User: What is the target, and where does the binder sit?

Expert: It is a YdhG-like domain-containing protein from Sphaerobacteraceae, possibly just one domain of it. The site spans several strands and their neighbouring loops. Structures and outcomes here come from a prediction model, so real binding may differ.

User: Here is the target: MTGSTKVETSESAGLEELKALRARMLPMFEAVAQEYASRVEPGYPIVFDSVEEGGYFGIHLDPGYGLYIMTDGESVFAQINIIGWRTDVRSSASKEKFAALPFEGVRPVSSRMSDNQLRNLIAELLSYWNTQPLLMNQTDS

And the starting 86-residue minibinder: HLSLRERALNFLIRFGKATVGGFSHFLKIEKGYSEERVEEIKEELEEKVEELVKEVLKKYDVDEFEKIHKDVNEQIEELFEEVLNQ

Predicted structure:
């Protein structure tokens, strides 16, 4: 095991906590993906795991709405990603939805949170998703 | 211990790269780009994102997260639009 020294440039506390959270949260994201599968575009939702490669994992419900679990090197955060390469994400409904997100959709996440707390956080952060608010609201409201 | 600025840099670069990853998937699935072209675009965008995050962090106090996040998102959207419009 002497070769591990070349990859020990920085084992940050945030990265270690991110790995612990991944083990618990990826199955939660897979369950969410199955739940949302009939409500989203073909090819979505996508659950992704890039922890070793880039220090993040998460889910995209569609091209313009994702939830990333990431580290800043010290702590772990859940980040809502709303990127407007689709005009429907940048519509008036999207602007109201974005304005309702606290602190640009960033929430602290800790491995000390229970599985129920983690599931509730995911549900809360994904509740701001509204890809076609006039049409989709009639099914979940 | 990481400074607040170092933590912001790490977070925003990872956010930007994750966002590029999502866009790369969109190019492949919805626009039908080849895997080779997607990988080319992804690598170029990741470099540009890292540079723009560093420049944005110079423009603001680190506790102006909302302004930093908006500026980063706007520049990322411009990069994506350039790819889509050639």
């Amino acid at each position: 095991m002497t070769g591990s020294t070349k990859v020990e440039t920085s084992e940050s506390a945030g990265l270690e906590e991110l790995k612990a959270l991944r083990a618990r949260m990826l199955p939660m994201f897979e369950a969410v993906a199955q739940e949302y599968a009939s409500r989203v575009e073909p090819g979505y939702p996508i659950v992704f795991d890039s922890v070793e490669e880039g220090g993040y994992f998460g889910i995209h419900l569609d091209p313009g709405y994702g939830l990333y679990i990431m580290t800043d090197g010290e702590s772990v955060f859940a980040q809502i990603n709303i990127i407007g390469w689709r005009t429907d994400v940048r519509s008036s409904a999207s602007k109201e939805k974005f304005a309702a997100l606290p602190f640009e959709g960033v929430r602290p996440v800790s491995s000390r949170m229970s599985d129920n707390q983690l599931r509730n956080l995911i549900a809360e952060l994904l509740s701001y998703w509204n890809t076609q608010p006039l049409l989709m609201n009639q099914t979940d409201s | 211990h990481l400074s607040l600025r170092e933590r912001a840099l790490n977070f925003l670069i990872r956010f930007g790269k994750a966002t590029v990853g999502g866009f790369s998937h969109f190019l492949k699935i919805e626009k039908g780009y080849s895997e080779e072209r997607v990988e080319e675009i992804k690598e170029e965008l990741e470099e540009k994102v890292e540079e723009l995050v560093k420049e944005v962090l110079k423009k603001y106090d680190v506790d102006e997260f909302e302004k930093i996040h908006k500026d980063v998102n706007e520049q990322i959207e411009e990069l994506f639009e350039e790819v889509l419009n050639q």

How do they meet?

Expert: The binder's first helix runs across the site, from the target's Asp72 and Glu74, past Met70 and Tyr68, to Pro63 and Trp85. Its third helix also reaches Ile83 and Trp85.

User: What does the substitution L79F do?

Expert: The predicted effect is negative. Neither leucine nor phenylalanine at this third-helix position touches the target steadily, so contacts don't explain the loss.

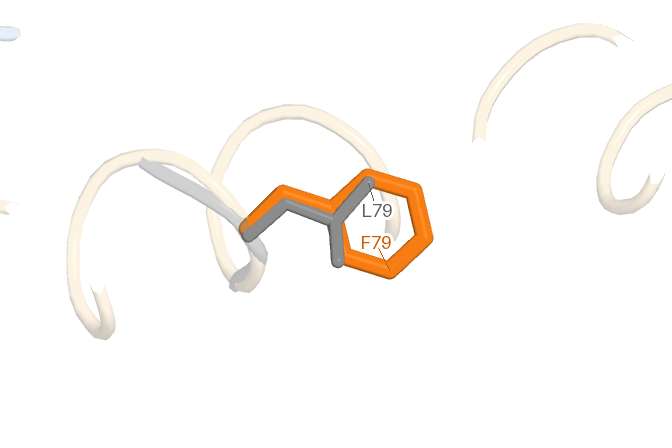
L79F with the old binder overlaid on the new pose, old side chain gray and new orange; target residues, blue in close-ups, are too distant to appear. Dashes in these pictures mark polar contacts in a single prediction; a bond that most other predictions lack is treated as absent in the text.

User: What about I29V, N73K and F80H together?

Expert: Their predicted effect is strongly negative, leaving no reliable pose. In the incumbent, the best design so far, Ile29 grazes the target's Pro42 and Gly43, Asn73 grazes Ile83, and Phe80 rests against Ile83 and Trp85. This step cannot assign the blame.

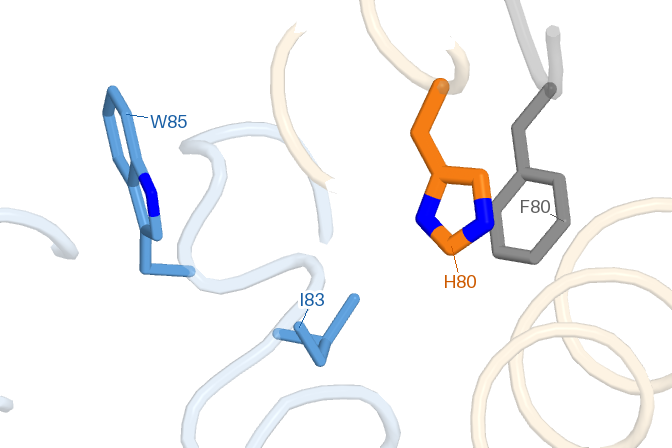
F80H with target Ile83 and Trp85.

User: And T19M?

Expert: It has a negative predicted effect. Methionine keeps the first helix in contact with target Ile83 but drops threonine's hydrogen bond to Asn81, a plausible cost.

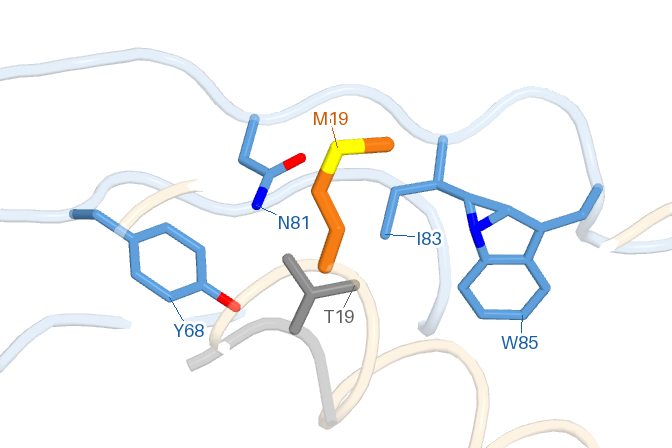
T19M with target Tyr68, Asn81, Ile83 and Trp85.

User: How does F80H fare alone?

Expert: The predicted effect is strongly negative, with no dependable pose. Histidine is smaller and more polar than phenylalanine, and probably covers the target's hydrophobic Ile83 and Trp85 poorly. This substitution could by itself account for the earlier triple's result.

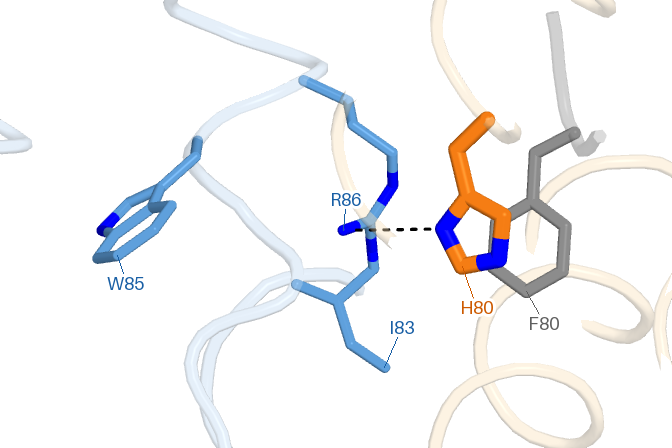
F80H with target Ile83, Trp85 and Arg86.

User: What happens with A18L?

Expert: A large negative effect is predicted, and the placement becomes uncertain. Ala18 nestles against the target's Tyr56 and Tyr68, its backbone hydrogen-bonding to the latter. Leucine likely needs more room than those rings leave.

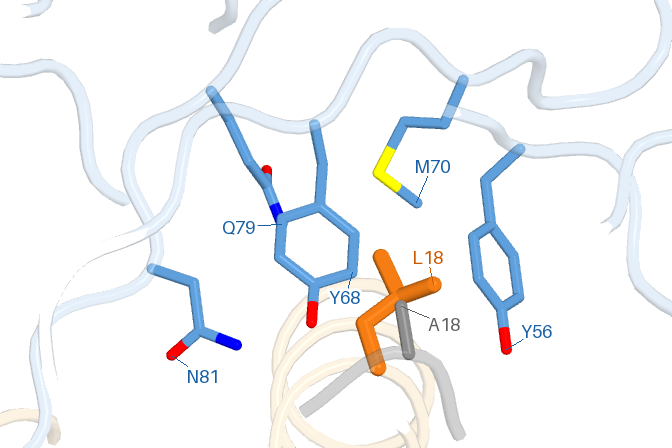
A18L with target Tyr56, Tyr68 and Met70.

User: And K17I?

Expert: The predicted effect is negative. Lys17 only brushes target Tyr56, and isoleucine makes no lasting contact. That small difference explains little, though a beta-branched residue may suit the first helix less well.

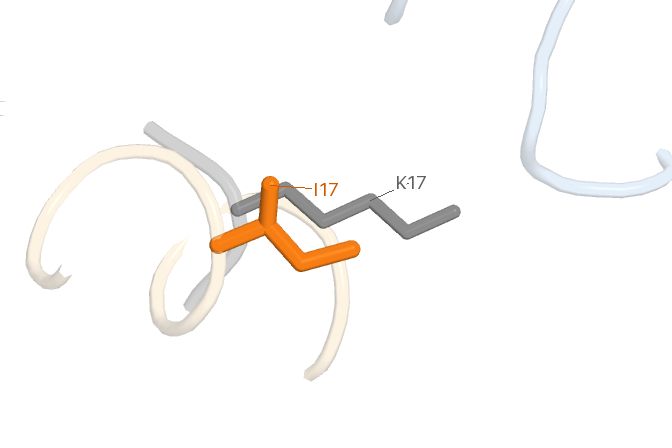
K17I, with no target residue near enough to draw.

User: What does F15Q do?

Expert: Its predicted effect is negative. Phe15 lies against the target's Met70, Gln79 and Asn81. Glutamine keeps Met70 and hydrogen-bonds to Gln79, apparently too little to replace the ring's broad packing.

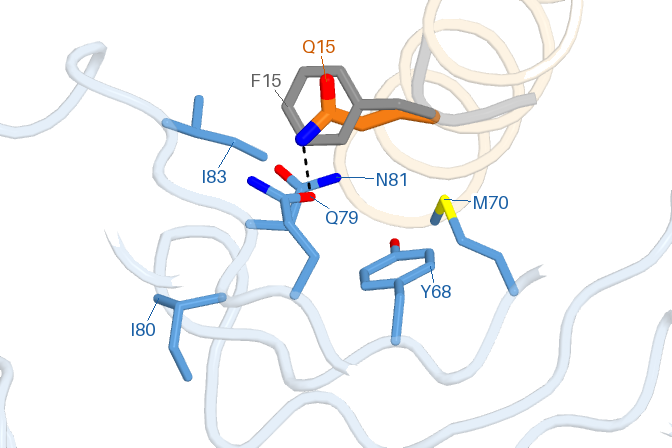
F15Q with target Met70, Gln79 and Asn81.

User: What about E30F?

Expert: The prediction is a strongly negative effect, without a trustworthy pose. Binder Glu30 sits near the target's Glu41, so removing its charge might seem helpful. The contacts leave this result unexplained.

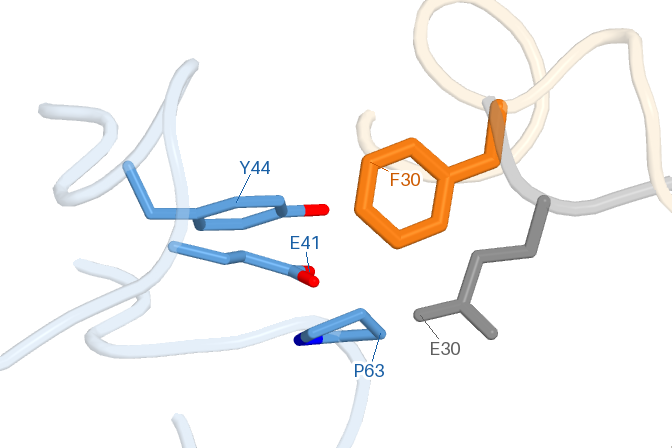
E30F with target Glu41, Tyr44 and Pro63.

User: And T19M, G21Q and G22Q together?

Expert: The predicted effect is positive, and this becomes the incumbent. The first helix's two glycines barely engaged the target. Now Gln21 packs against and hydrogen-bonds to Tyr56, while Gln22 lies against His60 and Ile83 and hydrogen-bonds to Tyr68, Asn81 and the Pro63 backbone. Met19 keeps its Ile83 contact.

The pose shifts, with binder Leu2 gaining a backbone hydrogen bond to target Glu74 and binder His25 leaving Tyr44. Since T19M alone was negative, the glutamines probably supply the gain, though neither is isolated.

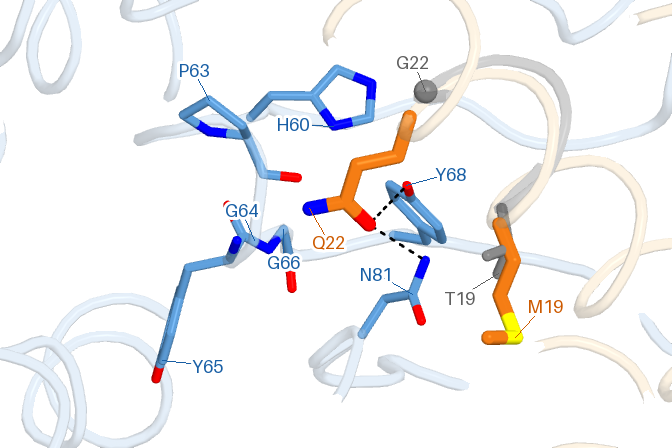
G22Q and T19M with target His60, Pro63, Tyr68 and Asn81.

User: How do F15H, Q22T and H69T compare with that?

Expert: Together they have a negative predicted effect. His15 trades packing on the target's Met70 and Gln79 for a Gln79 hydrogen bond and contact with Phe103. The shorter Thr22 loses all three of glutamine's hydrogen bonds. Thr69, in the third helix, gives up histidine's bond to Gln79 and touches Phe103. The pose also moves, so no single cause stands out.

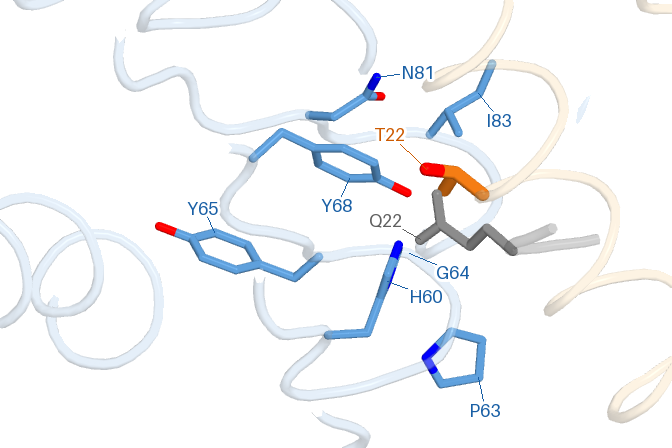
Q22T with target His60, Pro63, Tyr68 and Asn81.

User: What does L2V do?

Expert: The predicted effect is strongly negative. Leu2, in the binder's opening loop, rests on target Gly73 and bonds through its backbone to Glu74, whereas valine merely skims Glu74. Its shorter reach may loosen this end, despite new binder contacts with the target's Phe48 and Trp85.

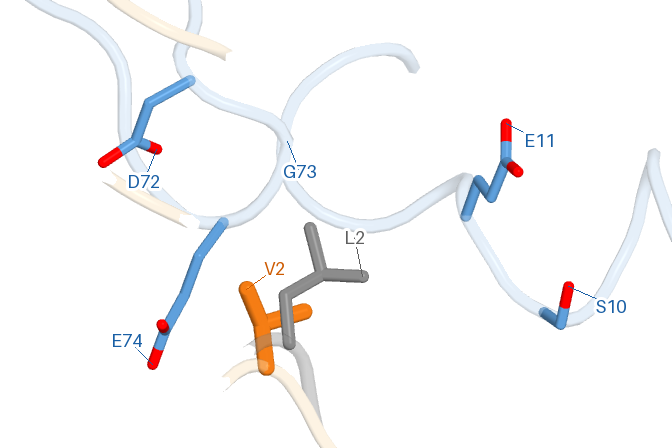
L2V with target Asp72, Gly73 and Glu74.

User: And F11Y, M19Y and I29F?

Expert: A strongly negative effect is predicted. Tyr11 keeps target Asp72 and hydrogen-bonds to Gln79, but loses phenylalanine's hydrophobic partners Met70, Phe77 and Val106. Tyr19 still meets Ile83, while Phe29 scarcely touches Tyr44, which isoleucine packed against. Hydrogen bonds from binder Arg14 to Gly54 and binder His69 to Gln79 also vanish. Lost packing at position 11 is a plausible but unisolated cause.

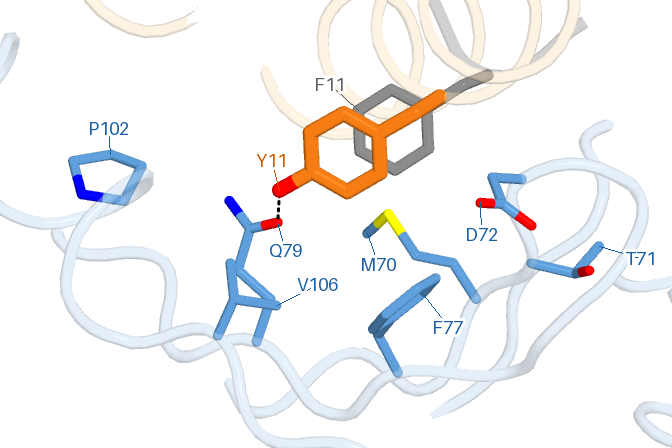
F11Y with target Met70, Phe77, Gln79 and Val106.

User: What about H69S?

Expert: The effect is predicted to be negative. Serine touches target Phe103 but, like threonine earlier, lacks histidine's hydrogen bond to Gln79. Both seem too short to make it.

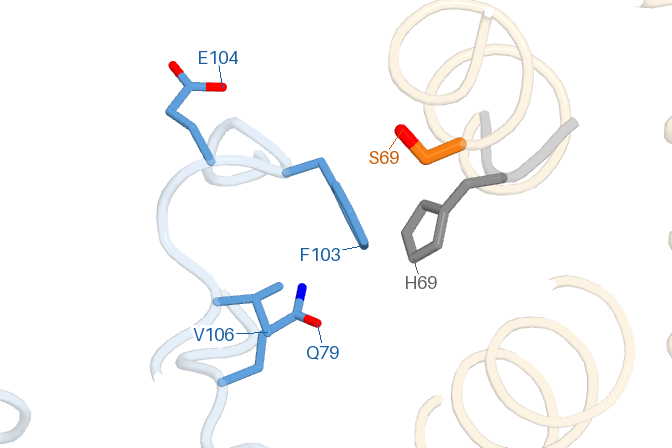
H69S with target Gln79 and Phe103.

User: How does N73K fare alone?

Expert: Its predicted effect is positive, and it joins the incumbent. Asn73 hardly reached target Ile82. The longer lysine hydrogen-bonds to Asn81 and the Ile82 backbone, likely securing the third helix. Binder Phe15 also gains contact with Tyr68, and binder His25 a bond to His60. The earlier triple had hidden a useful substitution.

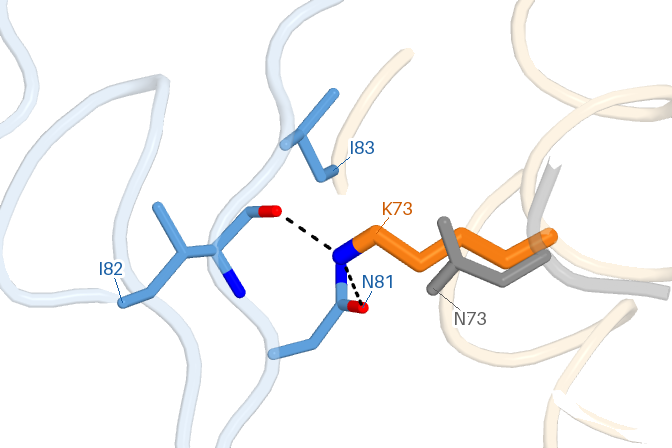
N73K with target Asn81, Ile82 and Ile83.

User: And R14N?

Expert: A positive effect is predicted, so it is carried forward. Asparagine keeps arginine's contact with target Gly55 and its hydrogen bond to the Thr71 backbone, loses the bond to Gly54, and gains packing on Tyr56. Binder Met19 now meets Tyr68, though Leu2 slips off Glu74. The compact side chain may let the first helix settle more snugly.

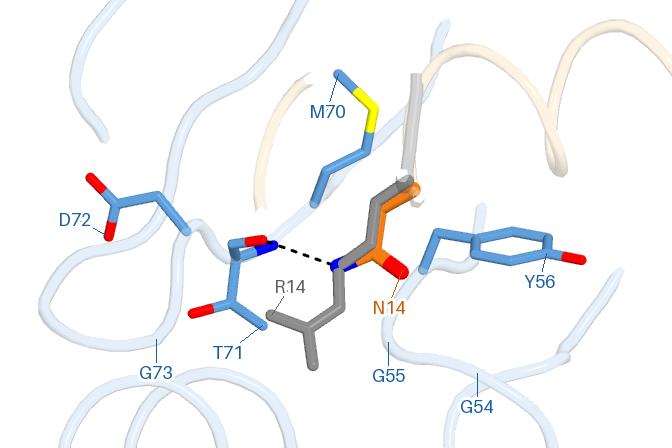
R14N with target Gly54, Gly55, Tyr56 and Thr71.

User: What does E30Y do?

Expert: The predicted effect is neutral, and the incumbent stays. Tyrosine removes the like-charge pairing with target Glu41, keeps Pro63, and packs against Glu41 and Tyr44, to no evident benefit. Phenylalanine was tried in an earlier design, so the two rings aren't directly comparable.

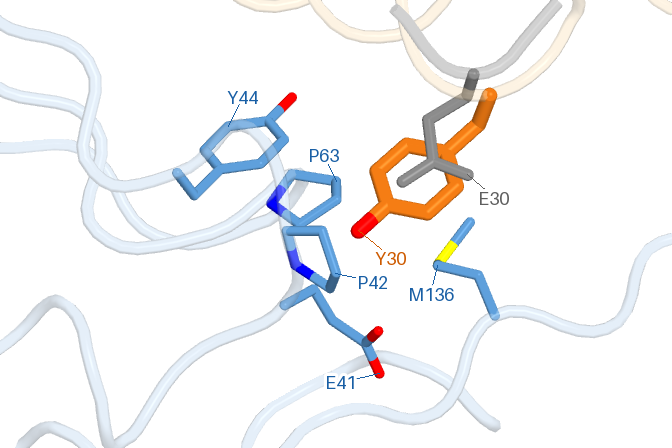
E30Y with target Glu41, Tyr44 and Pro63.

User: And F26M?

Expert: Its predicted effect is essentially nil, so Phe26 remains. Both side chains lie against the target's Pro63 and Trp85, suggesting that hydrophobic bulk is enough here.

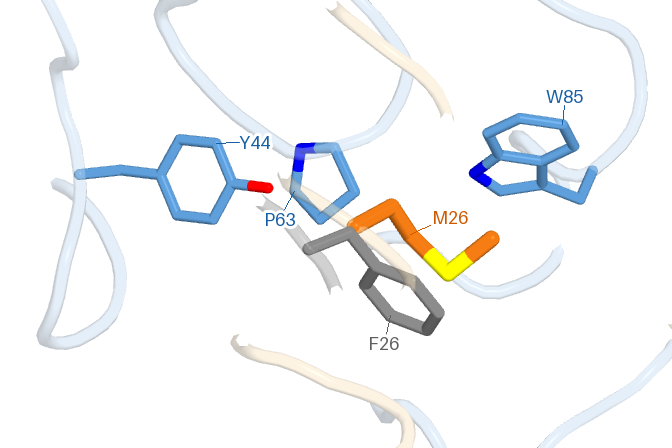
F26M with target Tyr44, Pro63 and Trp85.

User: Which design is best overall?

Expert: The one carrying R14N, T19M, G21Q, G22Q and N73K. Its interface is confidently modelled, and its predicted gain over the start is large.

Its sequence is: HLSLRERALNFLINFGKAMVQQFSHFLKIEKGYSEERVEEIKEELEEKVEELVKEVLKKYDVDEFEKIHKDVKEQIEELFEEVLNQ

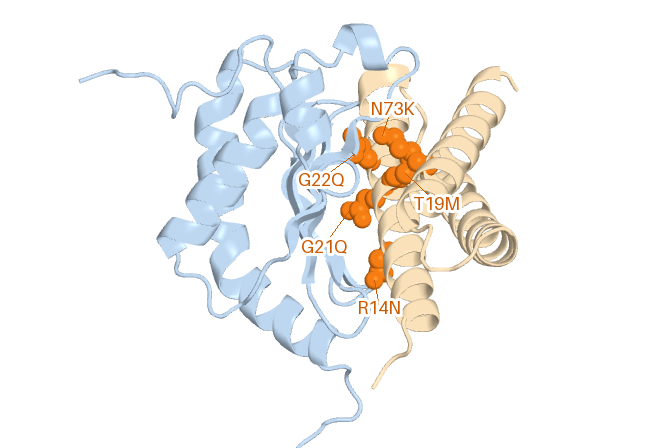
The final complex, target pale blue and binder pale orange, with substituted side chains as orange spheres.

User: What does this target want from a binder?

Expert: The predictions favor hydrophobic cover in two places: binder Phe11 and Phe15 around the target's Met70, and Phe80 with phenylalanine or methionine at 26 around Trp85. Between them, they favor a small Ala18 against the target's tyrosines, with a compact Asn14 nearby.

They also favor polar side chains with reach. Binder Gln22, introduced with Met19 and Gln21, bonds to Tyr68 and the Pro63 backbone, His69 to Gln79, and Lys73 to Asn81 and Ile82. At one end, binder Leu2 rests on Gly73, while Arg7, never varied, forms salt bridges with Asp72 and Glu74.

The predictions argue against bulk at binder position 18, more polar replacements at 15 or 80, shorter side chains at 2 or 69, and probably tyrosine at 11. Isoleucine at 17 and phenylalanine at 30 or 79 also fare worse, for less evident reasons.